# Side-chain replacements in an antibody against a peptidyl-prolyl isomerase

Our target is a peptidyl-prolyl cis-trans isomerase, its residues written without a prefix: MVKPTVFFDIAVDGEPLGCFSFELFADKVPKTAENFRALSTGEKGFGYKGSCFHRIIPGFMCQGGDFTRHTNTNGSQFFICTKTEWLNGKHVVFGKLKEGMNVVQAMGGFGSKNGKTSKKITIADCGQL

Our starting antibody Fv has heavy (H:) and light (L:) chains, each numbered sequentially: VH: EVQLVESGGGLIQPGGSLRLSCAASGLNLSNNRMHWVRQAPGKGLEWVSVLHGMRPPRYADSVKGRFTISRNNSKNTLYLQMNSLRAEDTAIYYCARLLFLPRDSWGQGTLVTVSS VL: DIQMTQSPSSVSASVGDRVTITCRASQGIGNELAWYQQKPGKAPQLLIYAASNLASGVPPRFSGSGSGTDFTLTITSLQPEDFASYYCQQSYRSGILTFGGGTKVEIK

Predicted complex (target, then binder):
């Protein structure tokens, strides 16, 4: 069974930065992996496309997936750590970075120690590979 | 500043082949989604193909099996290999960076005329 | 493929007029619709992305609306530089793209 892989095209203040992809652990965390995959494709009519990474700490993590007006739920939020593995807001590892580490590292250049971003970092497009 | 410059267009007979080039500056093609869009004389825009760095290329049904999109990262150049050309392939061909975002980038276009 | 039906095919209007162009998708596409302007002899340029958001540098007399299947581009006070052709384009689910047939806006 091929593990689902999704991609994010990243833009900085509307300028493309690049793309990265990540592989989902559907065999180990099937509910979380499927939810993340569906939000990446937008097949339910909503999802990550057009949303922002609202918190970036260089050398540590990027946080995104808050596409609702109410940001205190962690059902859609996720973290990219500087390691290749992904966490949801409950700190469950549900995937790993596959390609585009250079893009994730470049995103760090727009972050800060407290996580505030110096530019708007958006998911310009996303989907399943 | 992004610049896209197409070349390789010209007059060719039906059944022939051409390779279009799109030289890019101000962006790195290896990390960007790139499109070919064509416009027949006096007609509207028609999407042709997309190359995404991580996804297989996609093609319009009208060109599938005959056209191949590719790139050379060291030359920062996008290509469209066009085989088995037909009269209906006559068009100005644009390379473009099209996004779900406030900015796009287009080249000036290169004319391909397929005529016997 | 998702078909994009754009109307009208042409319109003649005077400076200051309100011009409305519509685009209908053959299936629901959410807000994944863009509008482009193309002046004669030039490449197209983005006007509207995500159905209703102005692209960089686009004057506020342009606006986009709609979601799902029915979309509208409005120019609220036509200027001489708006004499051009206009195209809608869908990008639903990051798949193949399709353009509408275009609308030529001519100044009387």
């Amino acid at each position: 069974m091929v593990k689902p892989t999704v991609f994010f095209d990243i833009a900085v203040d509307g300028e493309p930065l690049g793309c990265f992809s990540f592989e989902l652990f559907a065999d180990k965390v099937p509910k979380t992996a499927e939810n993340f995959r569906a939000l990446s494709t937008g097949e339910k009519g909503f999802g990550y496309k057009g949303s922002c990474f609202h918190r970036i700490i260089p050398g540590f993590m990027c946080q995104g997936g808050d596409f609702t007006r109410h940001t205190n739920t962690n059902g859609s939020q996720f973290f990219i750590c500087t390691k290749t593995e992904w966490l949801n807001g409950k700190h469950v590892v549900f995937g790993k970075l596959k390609e585009g580490m250079n893009v994730v590292q470049a995103m760090g250049g727009f972050g800060s120690k407290n996580g505030k971003t110096s530019k708007k970092i958006t998911i310009a497009d996303c989907g399943q590979l | 500043e992004v610049q896209l410059v197409e070349s390789g267009g010209g007059l060719i007979q039906p059944g022939g082949s051409l390779r279009l080039s799109c030289a890019a500056s101000g962006l790195n093609l290896s990390n960007n989604r790139m499109h070919w869009v064509r416009q027949a004389p006096g007609k509207g825009l028609e999407w042709v193909s997309v190359l995404h760095g991580m996804r297989p290329p996609r093609y319009a049904d009208s060109v599938k099996g005959r056209f191949t999109i590719s790139r050379n990262n060291s030359k920062n150049t996008l290509y469209l290999q066009m085989n088995s050309l037909r009269a209906e392939d006559t068009a100005i061909y644009y390379c473009a960076r099209l996004l779900f975002l406030p900015r796009d980038s287009w080249g000036q276009g290169t004319l391909v005329t397929v005529s016997s | 493929d998702i078909q994009m039906t754009q109307s009208p095919s042409s319109v003649s209007a005077s400076v200051g007029d309100r011009v409305t162009i519509t685009c209908r998708a053959s299936q629901g596409i959410g807000n994944e619709l863009a509008w482009y302007q193309q002046k004669p002899g030039k490449a197209p340029q983005l006007l509207i992305y995500a159905a209703s958001n102005l692209a960089s540098g686009v004057p506020p007399r342009f606006s986009g609306s709609g979601s799902g299947t029915d979309f509208t581009l409005t120019i609220t006070s036509l200027q001489p530089e708006d004499f051009a052709s206009y195209y809608c384009q869908q990008s639903y689910r990051s798949g193949i793209l399709t353009f509408g047939g275009g609308t030529k806006v001519e100044i009387k």

Every structure and binding effect here is a computed prediction, and none has been measured.

1. We begin with H:M54S, H:L101R and L:S94N. In the starting design, our incumbent, H:M54 lies against C19, F20, S21, E99 and L129, H:L101 touches A11, G14 and A124, and L:S94 hydrogen-bonds to D125 and the C126 backbone. This variant is predicted to bind far more weakly than the incumbent. It has no reliable pose, but shrinking the methionine and putting charge on a nonpolar patch are both plausible costs.

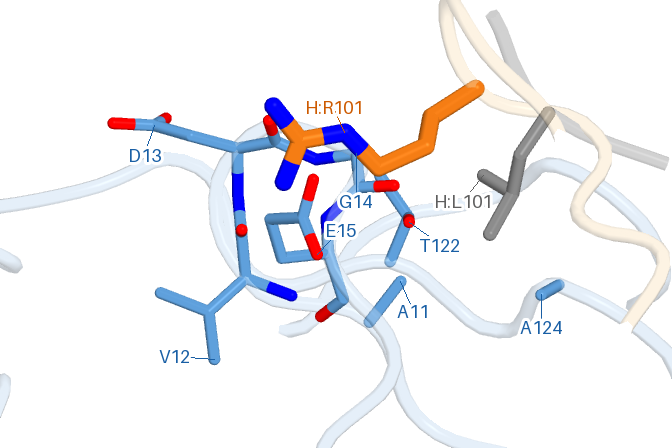
H:L101R, overlaid on the earlier pose near A11, G14 and A124, with the old side chain gray, the new one orange and target residues blue. The close-ups each come from a single predicted structure, whose polar contacts are dashed; the text counts only contacts that most of the models share.

2. Next we try H:H52F, H:P102N and L:S94R. H:H52 rests on F7 and hydrogen-bonds to D9, H:P102 touches G14, and L:S94 bonds to D125 and C126. With these replacements, the modeled binder appears to hold the target much less tightly. Its placement is uncertain, though we know that phenylalanine cannot supply histidine's hydrogen bond.

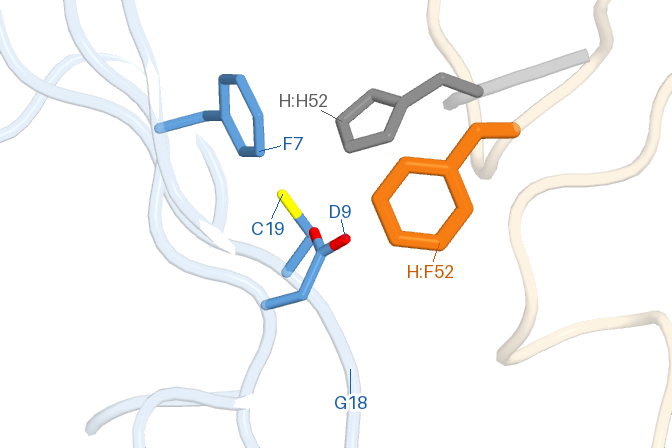
H:H52F beside F7, D9, G18 and C19.

3. Now take H:H52L, H:L99M and H:F100V, whose original residues meet F7 and D9, P16, and K49, respectively. Predicted affinity moves sharply downward. We get no dependable geometry. Leucine also lacks a polar group for D9, but either companion replacement could be responsible.

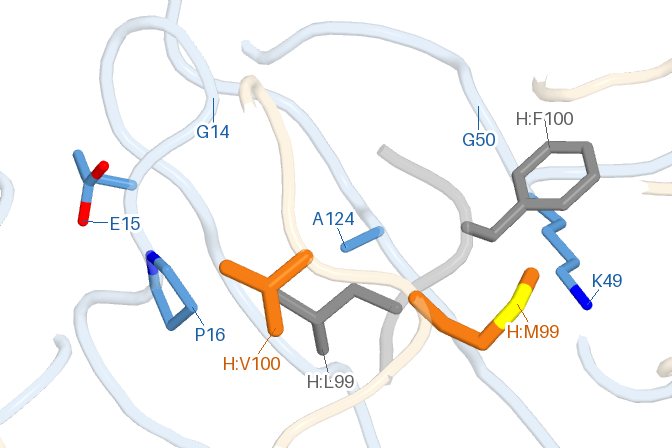
H:F100V and H:L99M, overlaid on the earlier pose near P16, K49 and G50.

4. We turn to the light chain with L:R93Q and L:S94H. The arginine lies against E43 and bonds to its backbone, while the serine bonds to D125 and C126. The modeling suggests that this pair greatly loosens binding. No trustworthy pose emerges; losing positive charge beside E43 may hurt, as may crowding the serine's site.

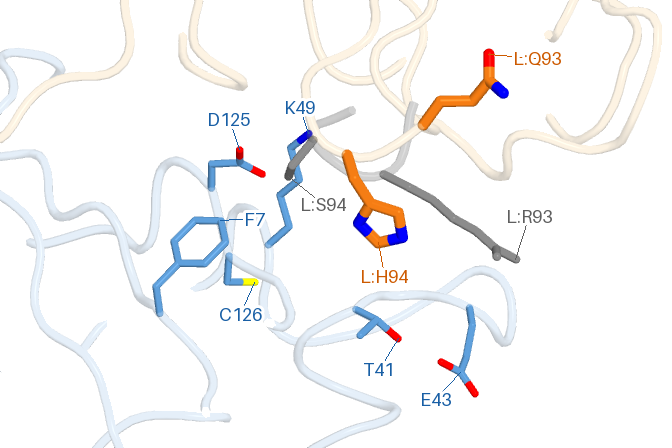
L:S94H and L:R93Q near E43, D125 and C126.

5. Consider H:G53P and L:G30N, which replace two glycines that have no steady target contact. If these are made, the binder is expected to bind better. L:N30 now hydrogen-bonds to the G42 backbone and rests on G45, and L:R93 gains a salt bridge to E43. H:P53 makes no lasting contact but may stiffen its loop, so we cannot divide the credit. This variant becomes the incumbent.

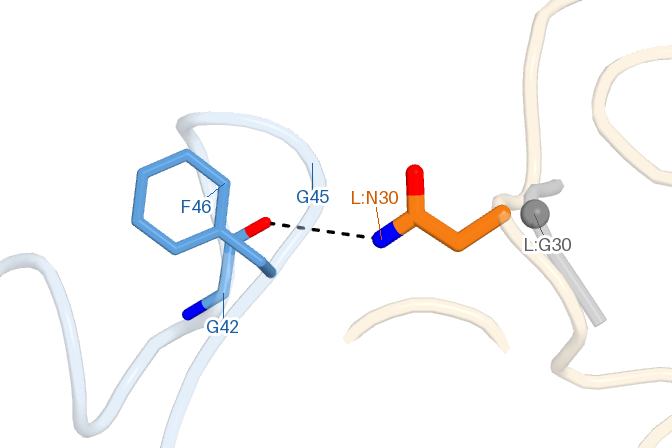
L:G30N beside G42, G45 and F46.

6. On that background we make H:M54I, H:R103E and L:N30R. H:M54 covers the patch from C19 to L129, H:R103 pairs with E15 and bonds to the D13 backbone, and L:N30 holds G42 and G45. In this binder, the trio strongly reduces predicted binding. The pose is unresolved, although reversing a charge beside acidic E15 is a natural suspect.

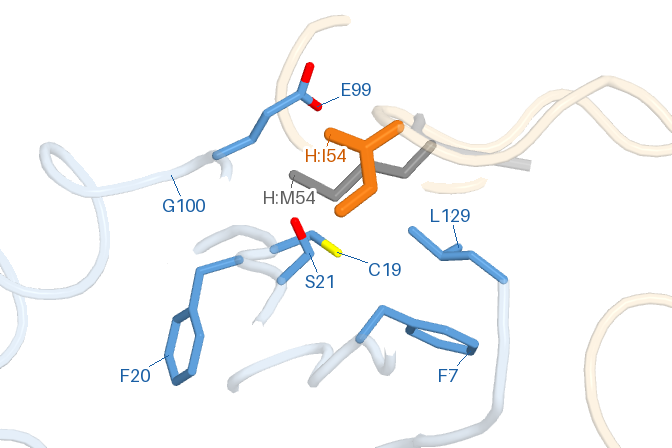
H:M54I among C19, F20, S21, E99 and L129.

7. Here we have neighbors, H:N32Y and H:R33K. The asparagine only grazes P16; the arginine lies against D125 and forms a salt bridge with it. This variant is predicted to bind more strongly than the incumbent. H:Y32 packs against D9 and P16, and H:K33 keeps the bridge, though H:L101 loses a contact with P16. The ring probably fills space that asparagine left open. We carry both replacements forward.

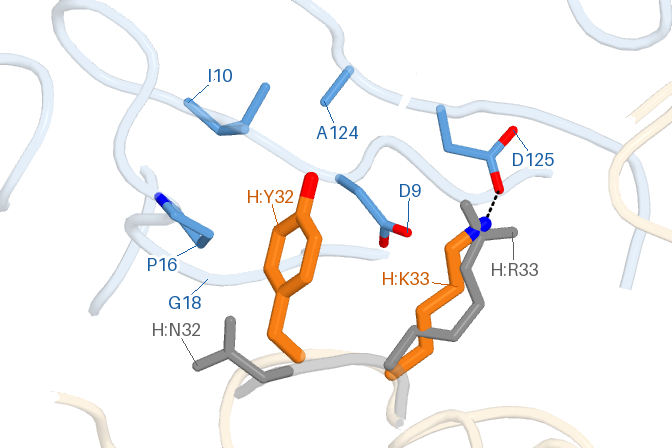
H:N32Y and H:R33K near D9, P16 and D125.

8. Next come H:N31W, H:H52V and H:R55F. H:N31 touches G18, H:H52 contacts F7 and hydrogen-bonds to D9, and H:R55 lies along F7 and L129. With these, the binder appears in the prediction to grip far less tightly. No convincing complex is found. Every variant that has made position H:52 nonpolar has fared badly, though always alongside other changes.

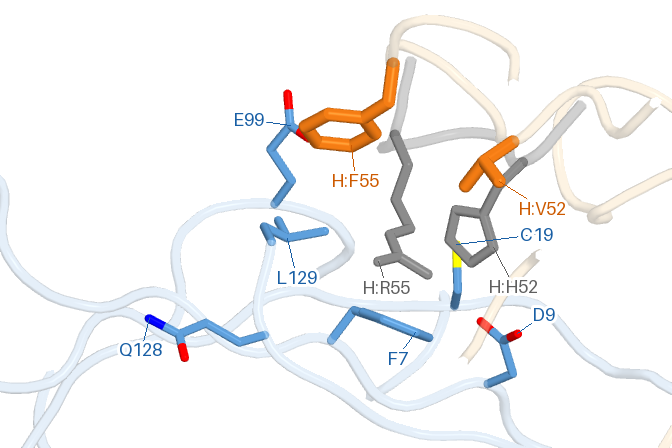
H:R55F and H:H52V, overlaid on the earlier pose near F7, D9 and L129.

9. We revisit two recent additions with H:Y32K and L:N30L. The tyrosine sits on D9 and P16, and the asparagine contacts G45 and bonds to G42. Computed affinity moves downward. H:K32 keeps P16 but not D9, despite its opposite charge. L:L30 keeps G45 but loses the hydrogen bond, and the bridge from L:R93 to E43 disappears. H:L101 regains P16, apparently too little to compensate.

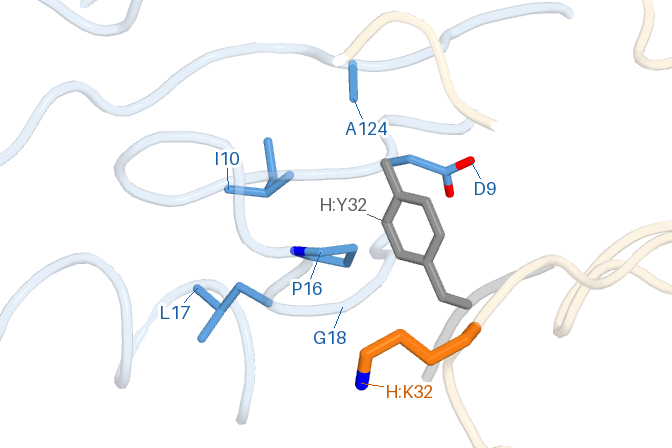
H:Y32K near D9, P16 and A124.

10. Now we pair H:F100D with L:I96G. The phenylalanine rests on K49 and G50, while the isoleucine has no regular contact with the target. The modeling suggests a severe loosening of binding relative to the incumbent. Without a credible pose, contacts cannot tell us why.

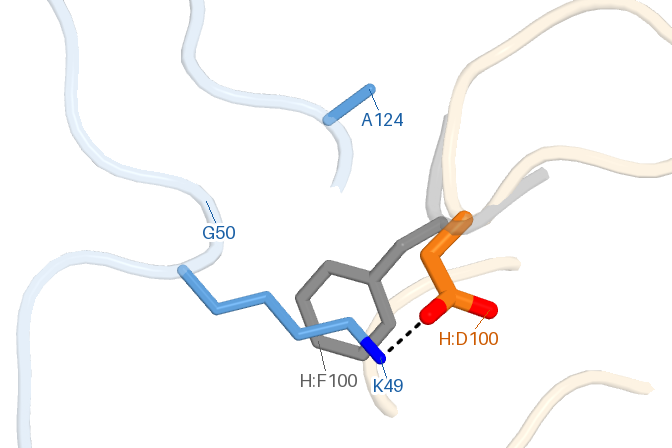
H:F100D near K49, G50 and A124.

11. We take H:F100D again, now with H:L29F and L:L97Y. H:F100 still lies on K49 and G50, and neither leucine steadily touches the target. If these are made, the binder is predicted to bind better. H:D100 forms a salt bridge with K49, although it sits close to the like-charged D125. L:Y97 brushes D125, H:F29 makes no steady contact, and H:L101 returns to P16. So aspartate can be accommodated, and the previous loss may reflect L:I96G loosening its loop, or the absence of these new partners. All three replacements enter the incumbent.

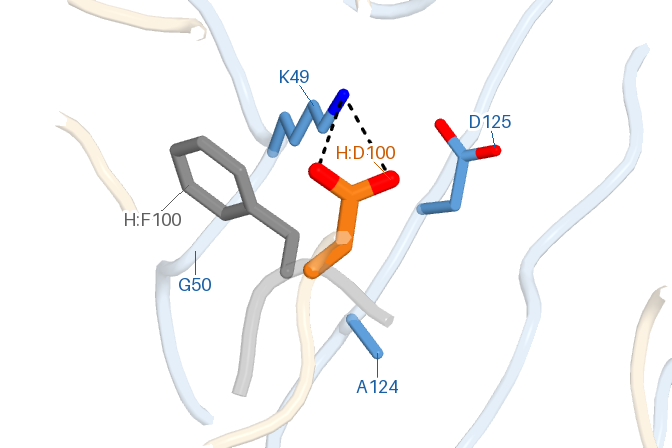
H:F100D beside K49, G50, A124 and D125.

12. Our next set is H:R55N, H:R97W and H:P102V. H:R55 covers F7 and L129, H:R97 pairs with E15 and touches P16, and H:P102 meets G14. Together they drastically reduce modeled binding. We cannot place this variant with confidence, but tryptophan cannot form the E15 salt bridge, and asparagine offers less packing surface than arginine.

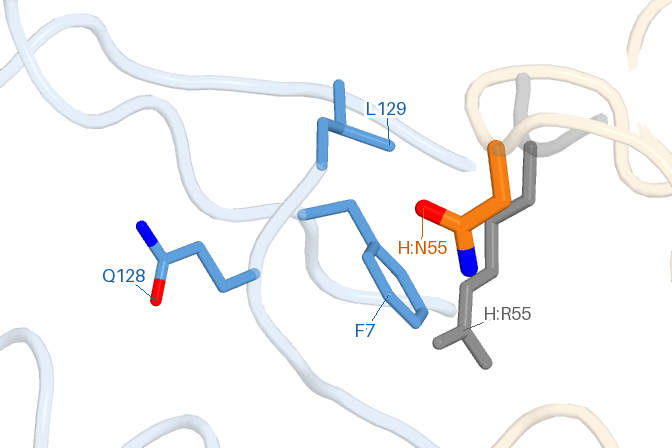
H:R55N near F7, Q128 and L129.

13. Take H:K33H and H:L101W, replacing the lysine that pairs with D125 and the leucine that rests on P16. This variant is expected to show much weaker binding than the incumbent. H:H33 only skims D9 and D125, and H:W101 scarcely reaches A11 and G14. Histidine, shorter and mostly neutral, probably cannot sustain the bridge, and the bulky ring seems to fit poorly.

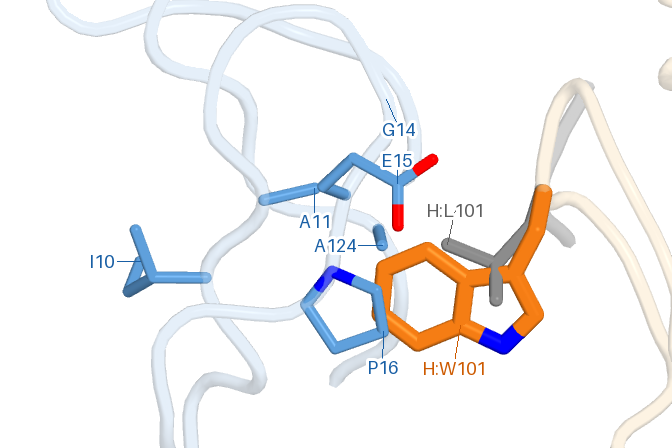
H:L101W near A11, G14, P16 and A124.

14. Now we combine H:R97K with L:N30L. The arginine engages E15 and P16, and the asparagine G42 and G45. With this pair, the modeled binder appears to bind far less tightly. H:K97 keeps its charge yet hardly touches E15 or P16, suggesting that arginine's reach and shape matter. L:L30 again keeps only G45, and L:R93 loses its packing against T41.

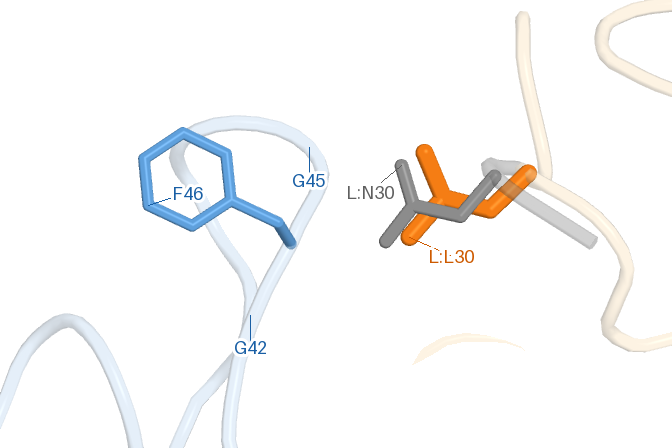
L:N30L beside G42, G45 and F46.

15. Here we introduce H:L101F and L:S91F. The leucine touches P16, and the serine has a backbone hydrogen bond with K49. Predicted affinity falls steeply. H:F101 makes only glancing contact with G14, L:F91 packs against K49 without the hydrogen bond, and H:R103 loses its bond to D13. As with tryptophan, a ring at H:101 seems to settle less well than leucine.

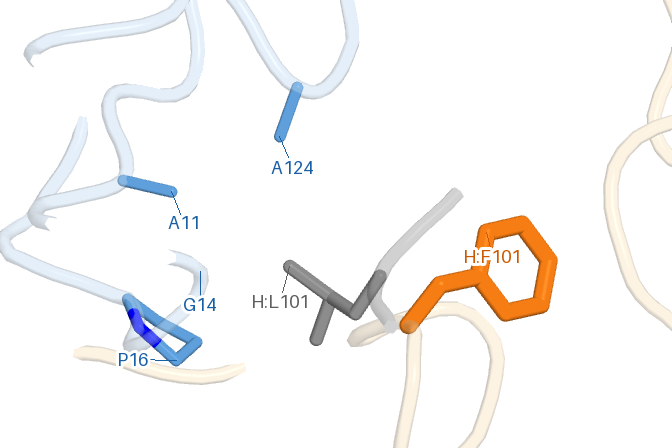
H:L101F near A11, G14, P16 and A124.

16. Next are H:N31T, H:P53V and H:R97K. H:N31 lies on L17 and G18 and bonds to the L17 backbone, H:P53 grazes C19, and H:R97 holds E15 and P16. The calculation suggests that these greatly loosen binding. The pose is too uncertain to read. Lysine at H:97 again accompanies a large loss, though it is never tested alone.

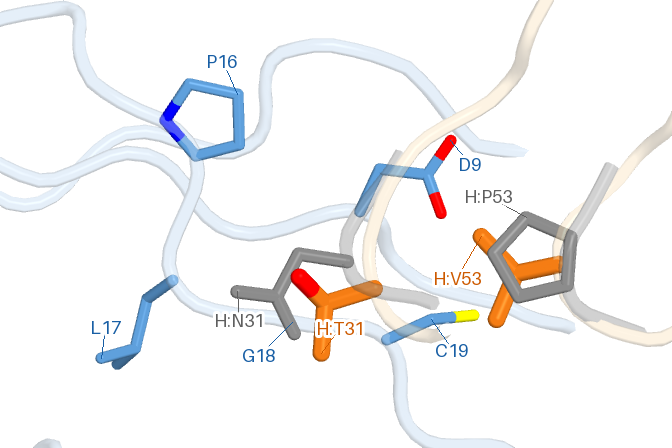
H:N31T and H:P53V, overlaid on the earlier pose near L17, G18 and C19.

17. We try H:Y32N, H:M54I and H:D100Y. H:Y32 covers D9, P16 and A124, H:M54 spans C19, F20, S21, E99 and L129, and H:D100 pairs with K49. If these are made, the binder is expected to bind much worse. H:N32 retains only P16, H:I54 loses F20 and E99, and H:Y100 lies on K49 and G50 with no salt bridge. H:H52 and H:P53 gain packing on C19, but that seems not to offset the losses.

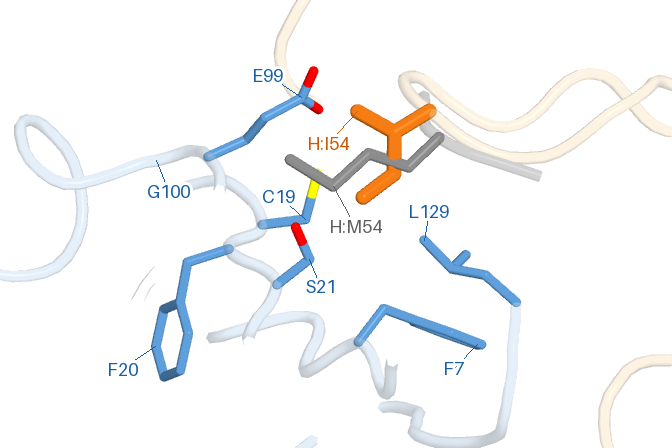
H:M54I among C19, F20, S21, E99 and L129.

Our best design is therefore variant 11, carrying H:L29F, H:N32Y, H:R33K, H:G53P, H:F100D, L:G30N and L:L97Y. It has a confidently modeled interface and is predicted to bind far better than the starting design.

Here is its sequence: VH: EVQLVESGGGLIQPGGSLRLSCAASGLNFSNYKMHWVRQAPGKGLEWVSVLHPMRPPRYADSVKGRFTISRNNSKNTLYLQMNSLRAEDTAIYYCARLLDLPRDSWGQGTLVTVSS VL: DIQMTQSPSSVSASVGDRVTITCRASQGINNELAWYQQKPGKAPQLLIYAASNLASGVPPRFSGSGSGTDFTLTITSLQPEDFASYYCQQSYRSGIYTFGGGTKVEIK

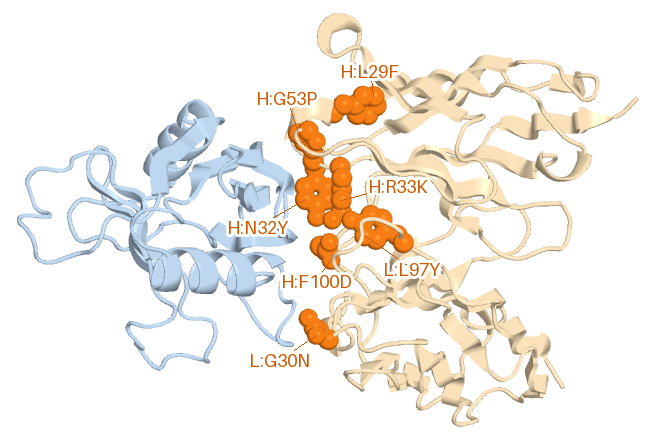
The whole final complex, with the target pale blue, the binder pale orange and side chains that differ from the start as orange spheres.

So what does this target want? Since replacements always came in groups, each preference is an inference. The predictions favor complementary charges: lysine or arginine at H:33 for D125, arginine at H:97 for E15 and at L:93 for E43, and acids at H:100 and L:32 for K49. They favor hydrogen bonds from H:H52 to D9, and from H:N31, H:R103 and L:N30 to the target's backbone.

For packing, they favor tyrosine at H:32 over D9 and P16, flexible methionine at H:54 across the strand residues around F20, a long side chain at H:55 over F7 and L129, and leucine at H:101. They argue against nonpolar residues at H:52 or L:30, rings at H:101, shorter side chains at H:54, and assuming that lysine can stand in for arginine everywhere.